Nanobody mutations at the surface of ZapA

Our target was the cell division protein ZapA from Gammaproteobacteria, with this sequence: MFESLKSLWKKETRPPEDYDEQSRVLAGEIARLEDELQGNPGNGEIQKALMLTYNRALSVYAKSQTHRQEIDSLFVRIDELRNVIRRNI

The starting nanobody, numbered sequentially along its chain, was: QVQLQESGGGLVQPGGSLRLSCAASGSTSSIIGMGWYRQVPGKERELVATITSGGNTRFADSARGRFTISRGNAKNTVYLQMNNLKPEDTAVYYCWSALRLRGYSSTWGQGTQVTVSS

In silico complex, binder last:
């Protein structure tokens, strides 16, 4: 128990063994950002945040048993967002 | 809320061609990409090809150069043209669609069998 608490306390940005949990967290963040963008489609700060989060999710999902199958959806979403950004510039 | 229906599978000899079709119905305005996966029994489903609403395509290495993917204009239909088919292309081919919904959402068709055998 104490070792588990110390691991969390180290504030590691690379949680070592639970890519499934990391993927769940990232999927939630993506959902929130997609909601925000839908309400304000031209917002560049939301677009940048979402693109960053998509790219982070690519690397984490690749290591996840529960989210590996969603990688192709991520690529499609990245492509769509790039097209939106391109059209609005 | 989106339904996908595949067609065009069948039996073909090595070196032959098949064209798969997938028609989407229902809430199709939510579709941001469509594509094809395939599954050999006992293996995980694997990507074959995708096409986005913006027209960008991606292919698995095994399909690149032999397969093409395209969209129908008014029907939310995707096509997979498969040329120079090999026995290792034998699988159930599933239509797949990515949807603009909260989080990651996708849907699958029922699958169509492609068998390449001499």
């Amino acid at each position: 128990m104490f070792e588990s608490l110390k691991s969390l306390w180290k504030k590691e940005t690379r949680p070592p063994e639970d890519y499934d949990e990391q993927s769940r967290v990232l999927a939630g963040e993506i959902a929130r950002l997609e909601d925000e963008l839908q309400g304000n489609p031209g917002n560049g700060e939301i677009q940048k945040a979402l693109m960053l989060t998509y790219n982070r999710a690519l690397s984490v999902y690749a290591k996840s048993q529960t989210h590996r199958q969603e990688i192709d959806s991520l690529f499609v979403r990245i492509d769509e967002l790039r097209n939106v950004i391109r059209r609005n510039i | 809320q989106v339904q996908l229906q595949e067609s065009g599978g069948g039996l073909v000899q090595p070196g032959g061609s098949l064209r798969l079709s997938c028609a989407a119905s229902g809430s199709t305005s939510s579709i941001i990409g469509m594509g094809w996966y395939r599954q050999v029994p006992g293996k995980e489903r694997e990507l074959v090809a995708t096409i986005t609403s913006g027209g960008n395509t991606r292919f698995a290495d095994s399909a690149r150069g032999r397969f093409t993917i395209s969209r129908g204009n008014a029907k939310n239909t995707v096509y997979l043209q498969m040329n120079n088919l090999k026995p290792e292309d034998t699988a159930v081919y599933y239509c797949w669609s990515a949807l603009r919904l909260r989080g990651y959402s996708s849907t699958w068709g029922q699958g169509t069998q492609v068998t390449v055998s001499s």

None of these binders was made or tested; their structures and binding effects were all predicted.

We began with Y104F in the binder's CDR3, where Tyr104 lay against the target's Ile30, Tyr54, Tyr61, Glu70, Leu74 and Arg77. The variant's predicted interaction kept about the strength of the reference, our best design so far, which here was the starting one. Phenylalanine retained only the contact with Glu70, so that broad packing may have contributed less than it seemed to. We kept tyrosine.

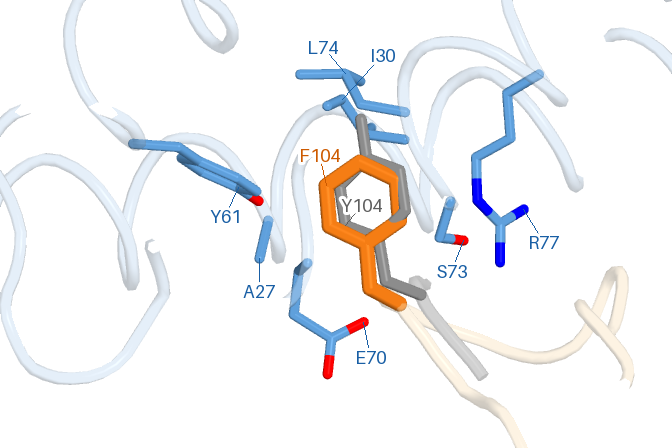
Y104F near the target's Tyr61, Glu70 and Arg77, with the old side chain gray, the new one orange and target residues blue. Throughout, dashed lines are the polar contacts of just the one model drawn; the text goes by what most predictions agree on, which may be fewer bonds.

Next came G54L in CDR2, where the glycine just grazed the target's Glu80 and Asn83. With this mutation, the binder was predicted to hold the target more loosely. No reliable pose emerged. Leucine may have crowded a polar surface, or the loop may have needed glycine's flexibility.

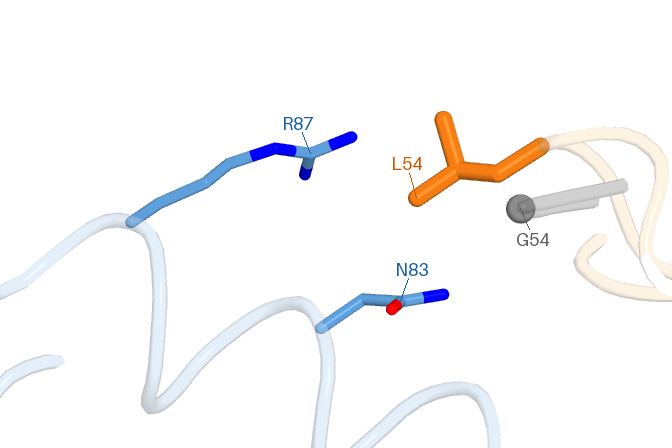
G54L beside the target's Asn83 and Arg87.

G33Y changed a CDR1 glycine that made only glancing contact with the target's Val76. Once tyrosine was introduced, the nanobody became a weaker binder in the prediction. Its placement was uncertain, perhaps because there was no room for a ring so close to the target helix.

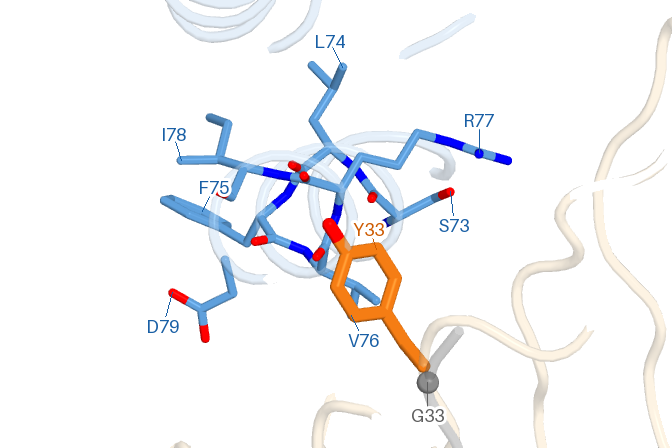
G33Y laid onto the earlier pose, by the target's Ser73 through Asp79.

One position back, I32V shortened a side chain resting on the target's Val76 and Arg77. The computed interaction gained strength, and this variant became the reference. Valine kept both contacts and added the target's Glu80. The binder's Gly54 gained a backbone hydrogen bond to Glu80, and its Arg100 a salt bridge to the target's Glu34, while its Thr52, Trp96 and Ala98 lost some packing. The smaller side chain probably let the loops settle differently.

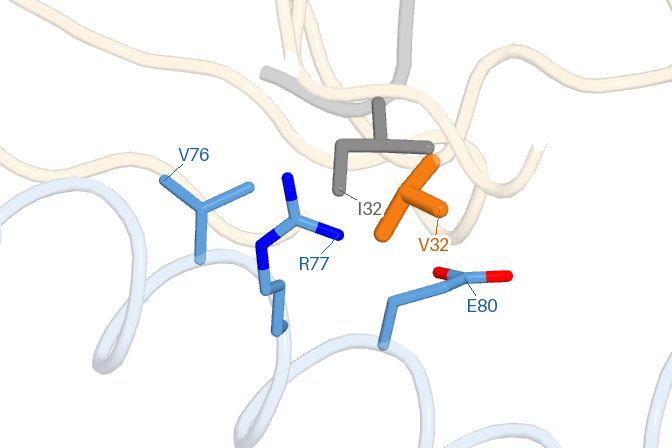
I32V with the target's Val76, Arg77 and Glu80.

We then came to R58Y in CDR2. Arg58 leaned on the target's Phe75 and formed a salt bridge with its Asp79. The variant was expected to bind far more loosely, and it had no dependable pose. Tyrosine can pack against another ring, but it lacks the positive charge that presumably mattered here.

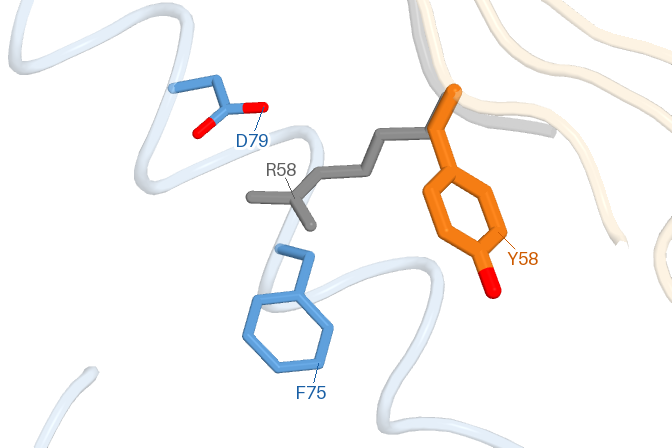
R58Y laid onto the earlier pose, next to the target's Phe75 and Asp79.

T50K replaced a CDR2 threonine that sat against the target's Val76. With lysine in place, the nanobody became a much weaker predicted binder. It could not be placed with confidence. A long, charged side chain was probably a poor match for a snug hydrophobic contact.

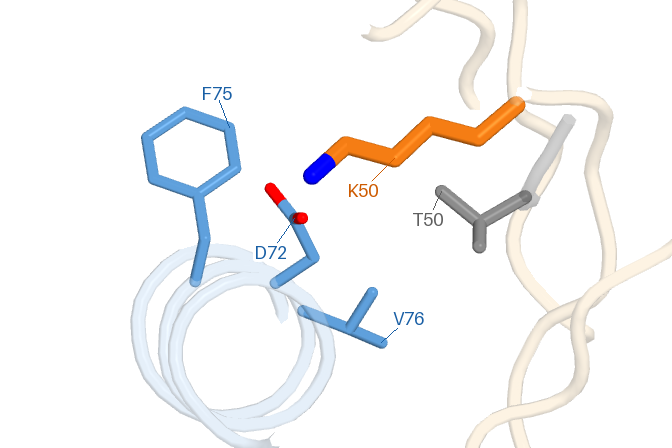
T50K near the target's Asp72, Phe75 and Val76.

R58E reversed the charge on the residue that met the target's Phe75 and Asp79. The modelled interaction lost a great deal of strength against the reference. No convincing pose remained, and glutamate would likely have repelled the aspartate that arginine had attracted.

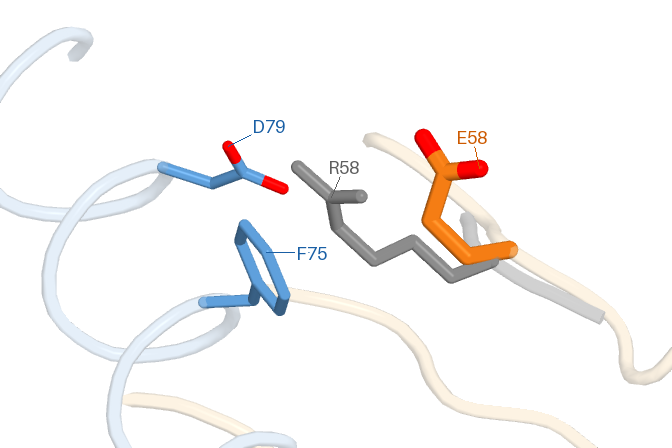
R58E laid onto the earlier pose, facing the target's Phe75 and Asp79.

The following step was S53R in CDR2, where the serine by now only brushed the target's Glu80. With arginine there, the binder was predicted to bind more tightly, and we carried it forward alongside Val32. The new side chain packed against Glu80. No salt bridge appeared at this stage, but its reach and positive charge plausibly suited the acidic surface.

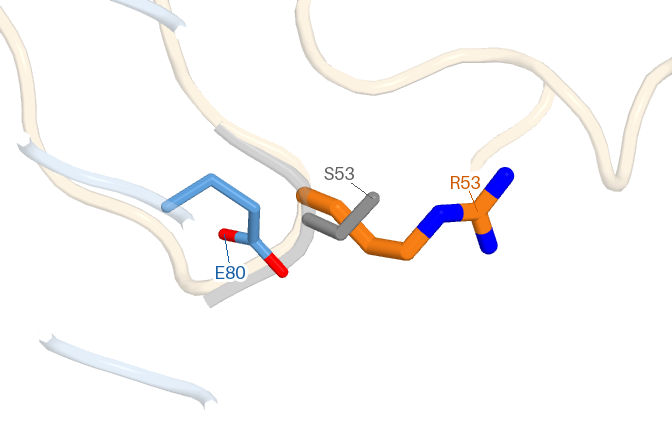
S53R beside the target's Glu80.

R58T put a short, neutral residue in place of the arginine contacting the target's Phe75 and Asp79. The nanobody became a far weaker binder by prediction, without a trustworthy pose. Threonine presumably offered neither the reach nor the charge to engage that pair.

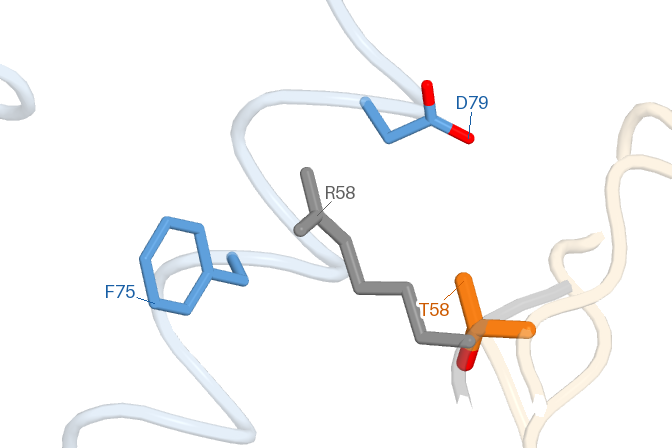
R58T with the target's Phe75 and Asp79.

In CDR3, A98N changed an alanine lying at the edge of contact with the target's Ser73, Val76 and Arg77. The computed interaction was much weaker than that of the reference, and the pose was uncertain. Burying a polar amide beside Val76 without good hydrogen-bond partners may have been costly.

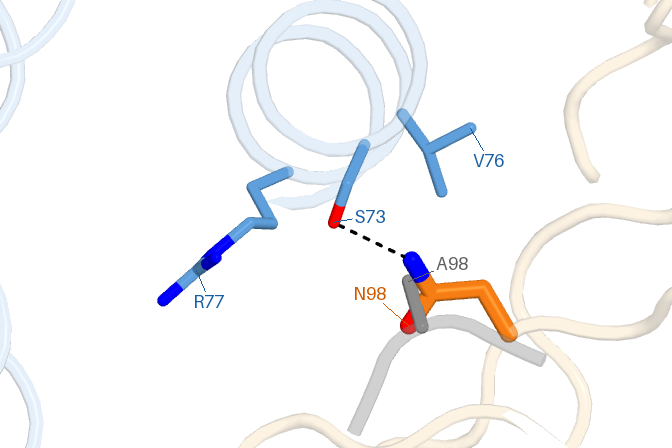
A98N near the target's Ser73, Val76 and Arg77.

R58W offered a large aromatic ring where arginine met the target's Phe75 and Asp79. The binder was expected to hold on far more loosely. The pose shifted, and tryptophan found no lasting contact. The binder's Thr52 left the target's Val76, and its Ser105 lost a backbone hydrogen bond to the target's Arg77. Bulk, it seemed, could not stand in for charge.

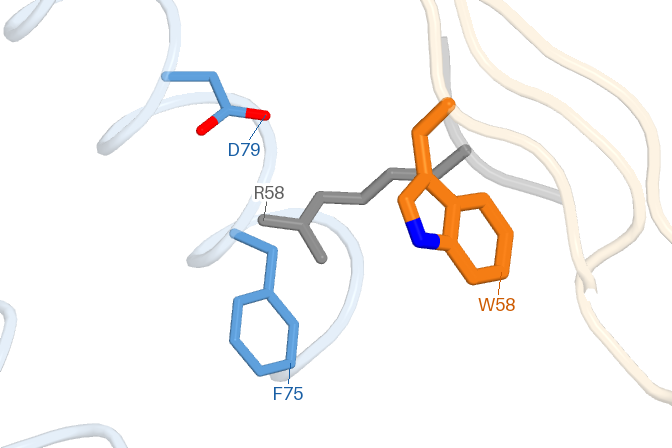
R58W by the target's Phe75 and Asp79.

Nearby in CDR2 came N56Y. The asparagine packed against the target's Asp79 and hydrogen-bonded to its Asn83. With tyrosine, the nanobody became a much weaker binder in the model. The ring still touched Asp79, as the binder's Thr52 now did, but the hydrogen bond was gone and the binder's Arg58 lay close to the target's Arg82. The lost bond and those neighboring positive charges could both have hurt.

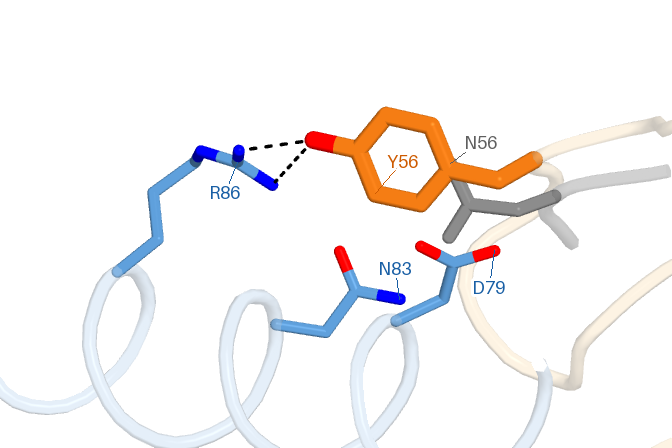
N56Y with the target's Asp79, Asn83 and Arg86.

L99Y altered a CDR3 residue whose backbone hydrogen-bonded to the target's Arg77. The predicted interaction lost strength. The pose moved, leaving tyrosine without a stable contact. The binder's Thr52 gained packing and a hydrogen bond with the target's Asp79, and its Arg53 a salt bridge with the target's Glu80, while its Thr50, Gly54 and Asn56 each gave up an interaction. The ring may have pulled the backbone away from Arg77.

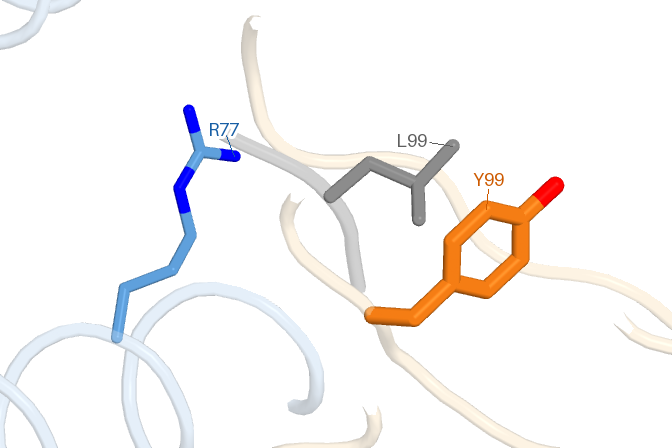
L99Y beside the target's Arg77.

V32H revisited the CDR1 valine, now resting on the target's Arg77 and Glu80. This variant was predicted to bind far more loosely, with no reliable pose. Since valine had outperformed isoleucine, the site probably preferred something compact and nonpolar to a polar ring.

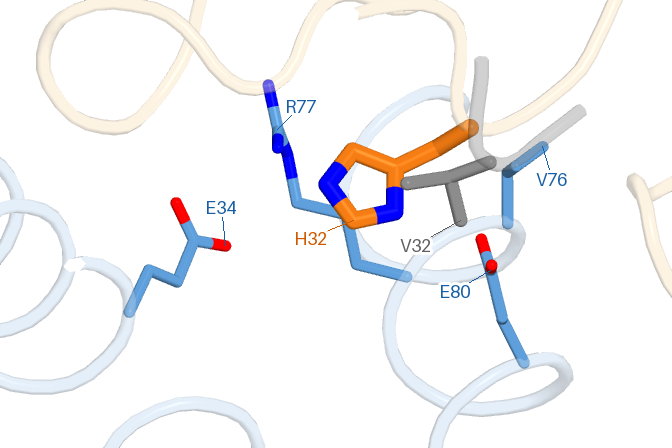
V32H among the target's Glu34, Val76, Arg77 and Glu80.

R100E reversed a charge in CDR3. Arg100 packed against the target's Glu34, formed a salt bridge with it and hydrogen-bonded to the target's Tyr54. The nanobody became a much weaker predicted binder. Glutamate still touched Glu34 but made neither polar interaction, and the binder's Ser105 lost its bond to the target's Arg77. Extra packing by the binder's Trp96 and Ala98 apparently could not make up for setting one acid against another.

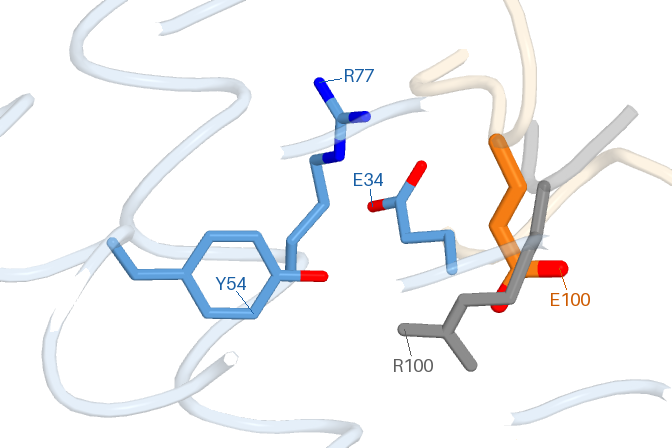
R100E near the target's Glu34, Tyr54 and Arg77.

Then came L99E, at the residue bonded through its backbone to the target's Arg77. The computed interaction kept roughly the strength of the reference, so leucine stayed. Glutamate preserved the hydrogen bond, where tyrosine had not. That suggested the backbone's placement mattered more than the side chain's charge.

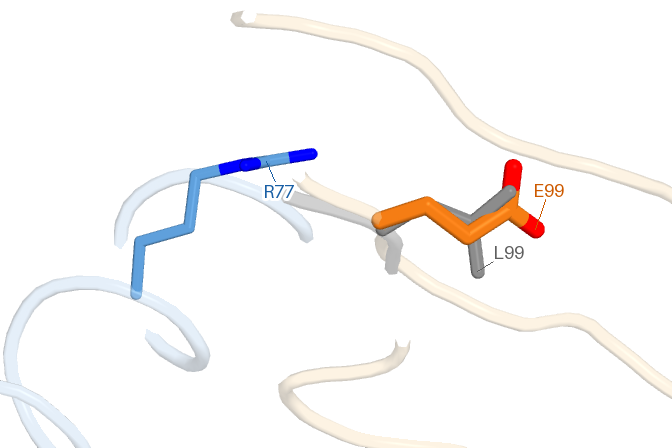
L99E next to the target's Arg77.

A98L enlarged the alanine that lightly touched the target's Ser73, Val76 and Arg77. With leucine, the binder was predicted to bind more tightly, and this became the reference, retaining Val32 and Arg53. Leucine packed against all of those target residues. The pose shifted, with the same gains at the binder's Thr52 and Arg53 and the same losses at its Thr50, Gly54 and Asn56 that we saw with L99Y. The benefit therefore probably came from the new packing itself. Given the result with similarly sized asparagine, hydrophobic character seemed to be what counted.

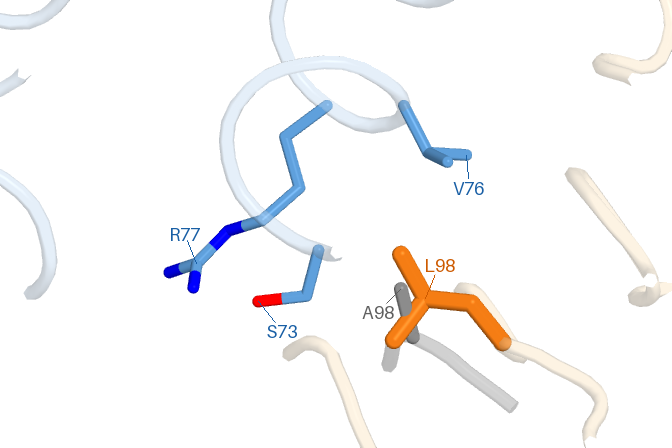
A98L against the target's Ser73, Val76 and Arg77.

On this background we returned to R58Y. Arg58 still lay against the target's Phe75, but its salt bridge now went to the target's Asp72. The nanobody became a far weaker binder in the prediction. It took a different pose, with tyrosine on the target's Met51, Leu52 and Asn55. The arginine had probably helped to fix the binder's position.

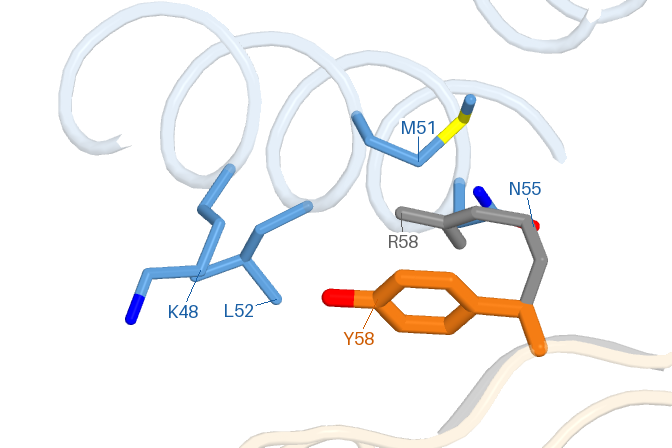
R58Y by the target's Lys48, Met51, Leu52 and Asn55, with the old binder laid onto the new pose.

R102K changed a CDR3 arginine that only skimmed the target's Asp35 and Gln38. The predicted interaction was about as strong as before, and arginine stayed. Lysine just grazed Gln38, which fit a peripheral position where either basic residue would serve.

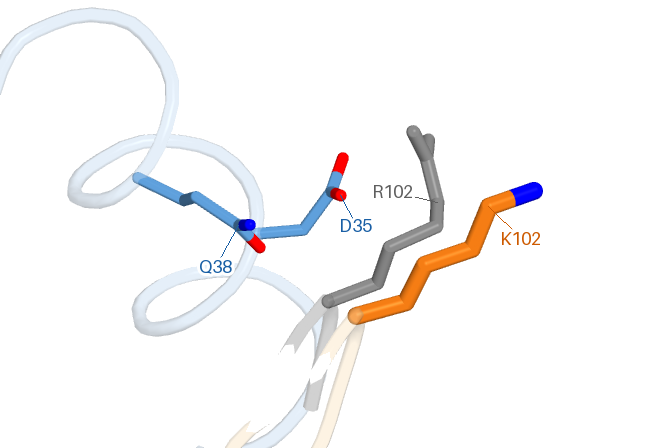
R102K near the target's Asp35 and Gln38.

The best design overall thus carried I32V, S53R and A98L. It was predicted to bind far better than the start, although its modelled interface was only moderately certain. Its sequence was: QVQLQESGGGLVQPGGSLRLSCAASGSTSSIVGMGWYRQVPGKERELVATITRGGNTRFADSARGRFTISRGNAKNTVYLQMNNLKPEDTAVYYCWSLLRLRGYSSTWGQGTQVTVSS

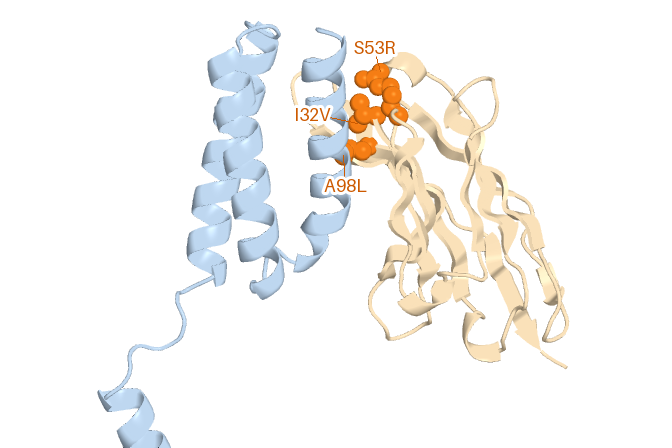
The final complex, with the target pale blue, the binder pale orange and the side chains that differ from the start as orange spheres.

So what did this target want? The predictions favored a binder covering the helical face from ZapA's Asp72 to Glu80, with close nonpolar packing around Val76 and positive charges toward the acids. On the binder, that meant Leu98 and Trp96 over Val76, a compact Val32 nearby, and Arg53 and Arg100 finally paired with the target's Glu80. The binder's Arg58, meeting the target's Phe75 and a neighboring aspartate, tolerated none of the replacements tried. Its Thr52 and Asn56 supplied hydrogen bonds to the target's Asp79, and its framework Tyr37 and Leu47 met the target's Asp72.

The predictions argued against enlarging the binder's Gly33 or Gly54, placing lysine at 50 or asparagine at 98, introducing rings at 32, 56 or 99, and putting acids at 58 or 100. They left more freedom at 102 and 104, where conservative mutations made little difference.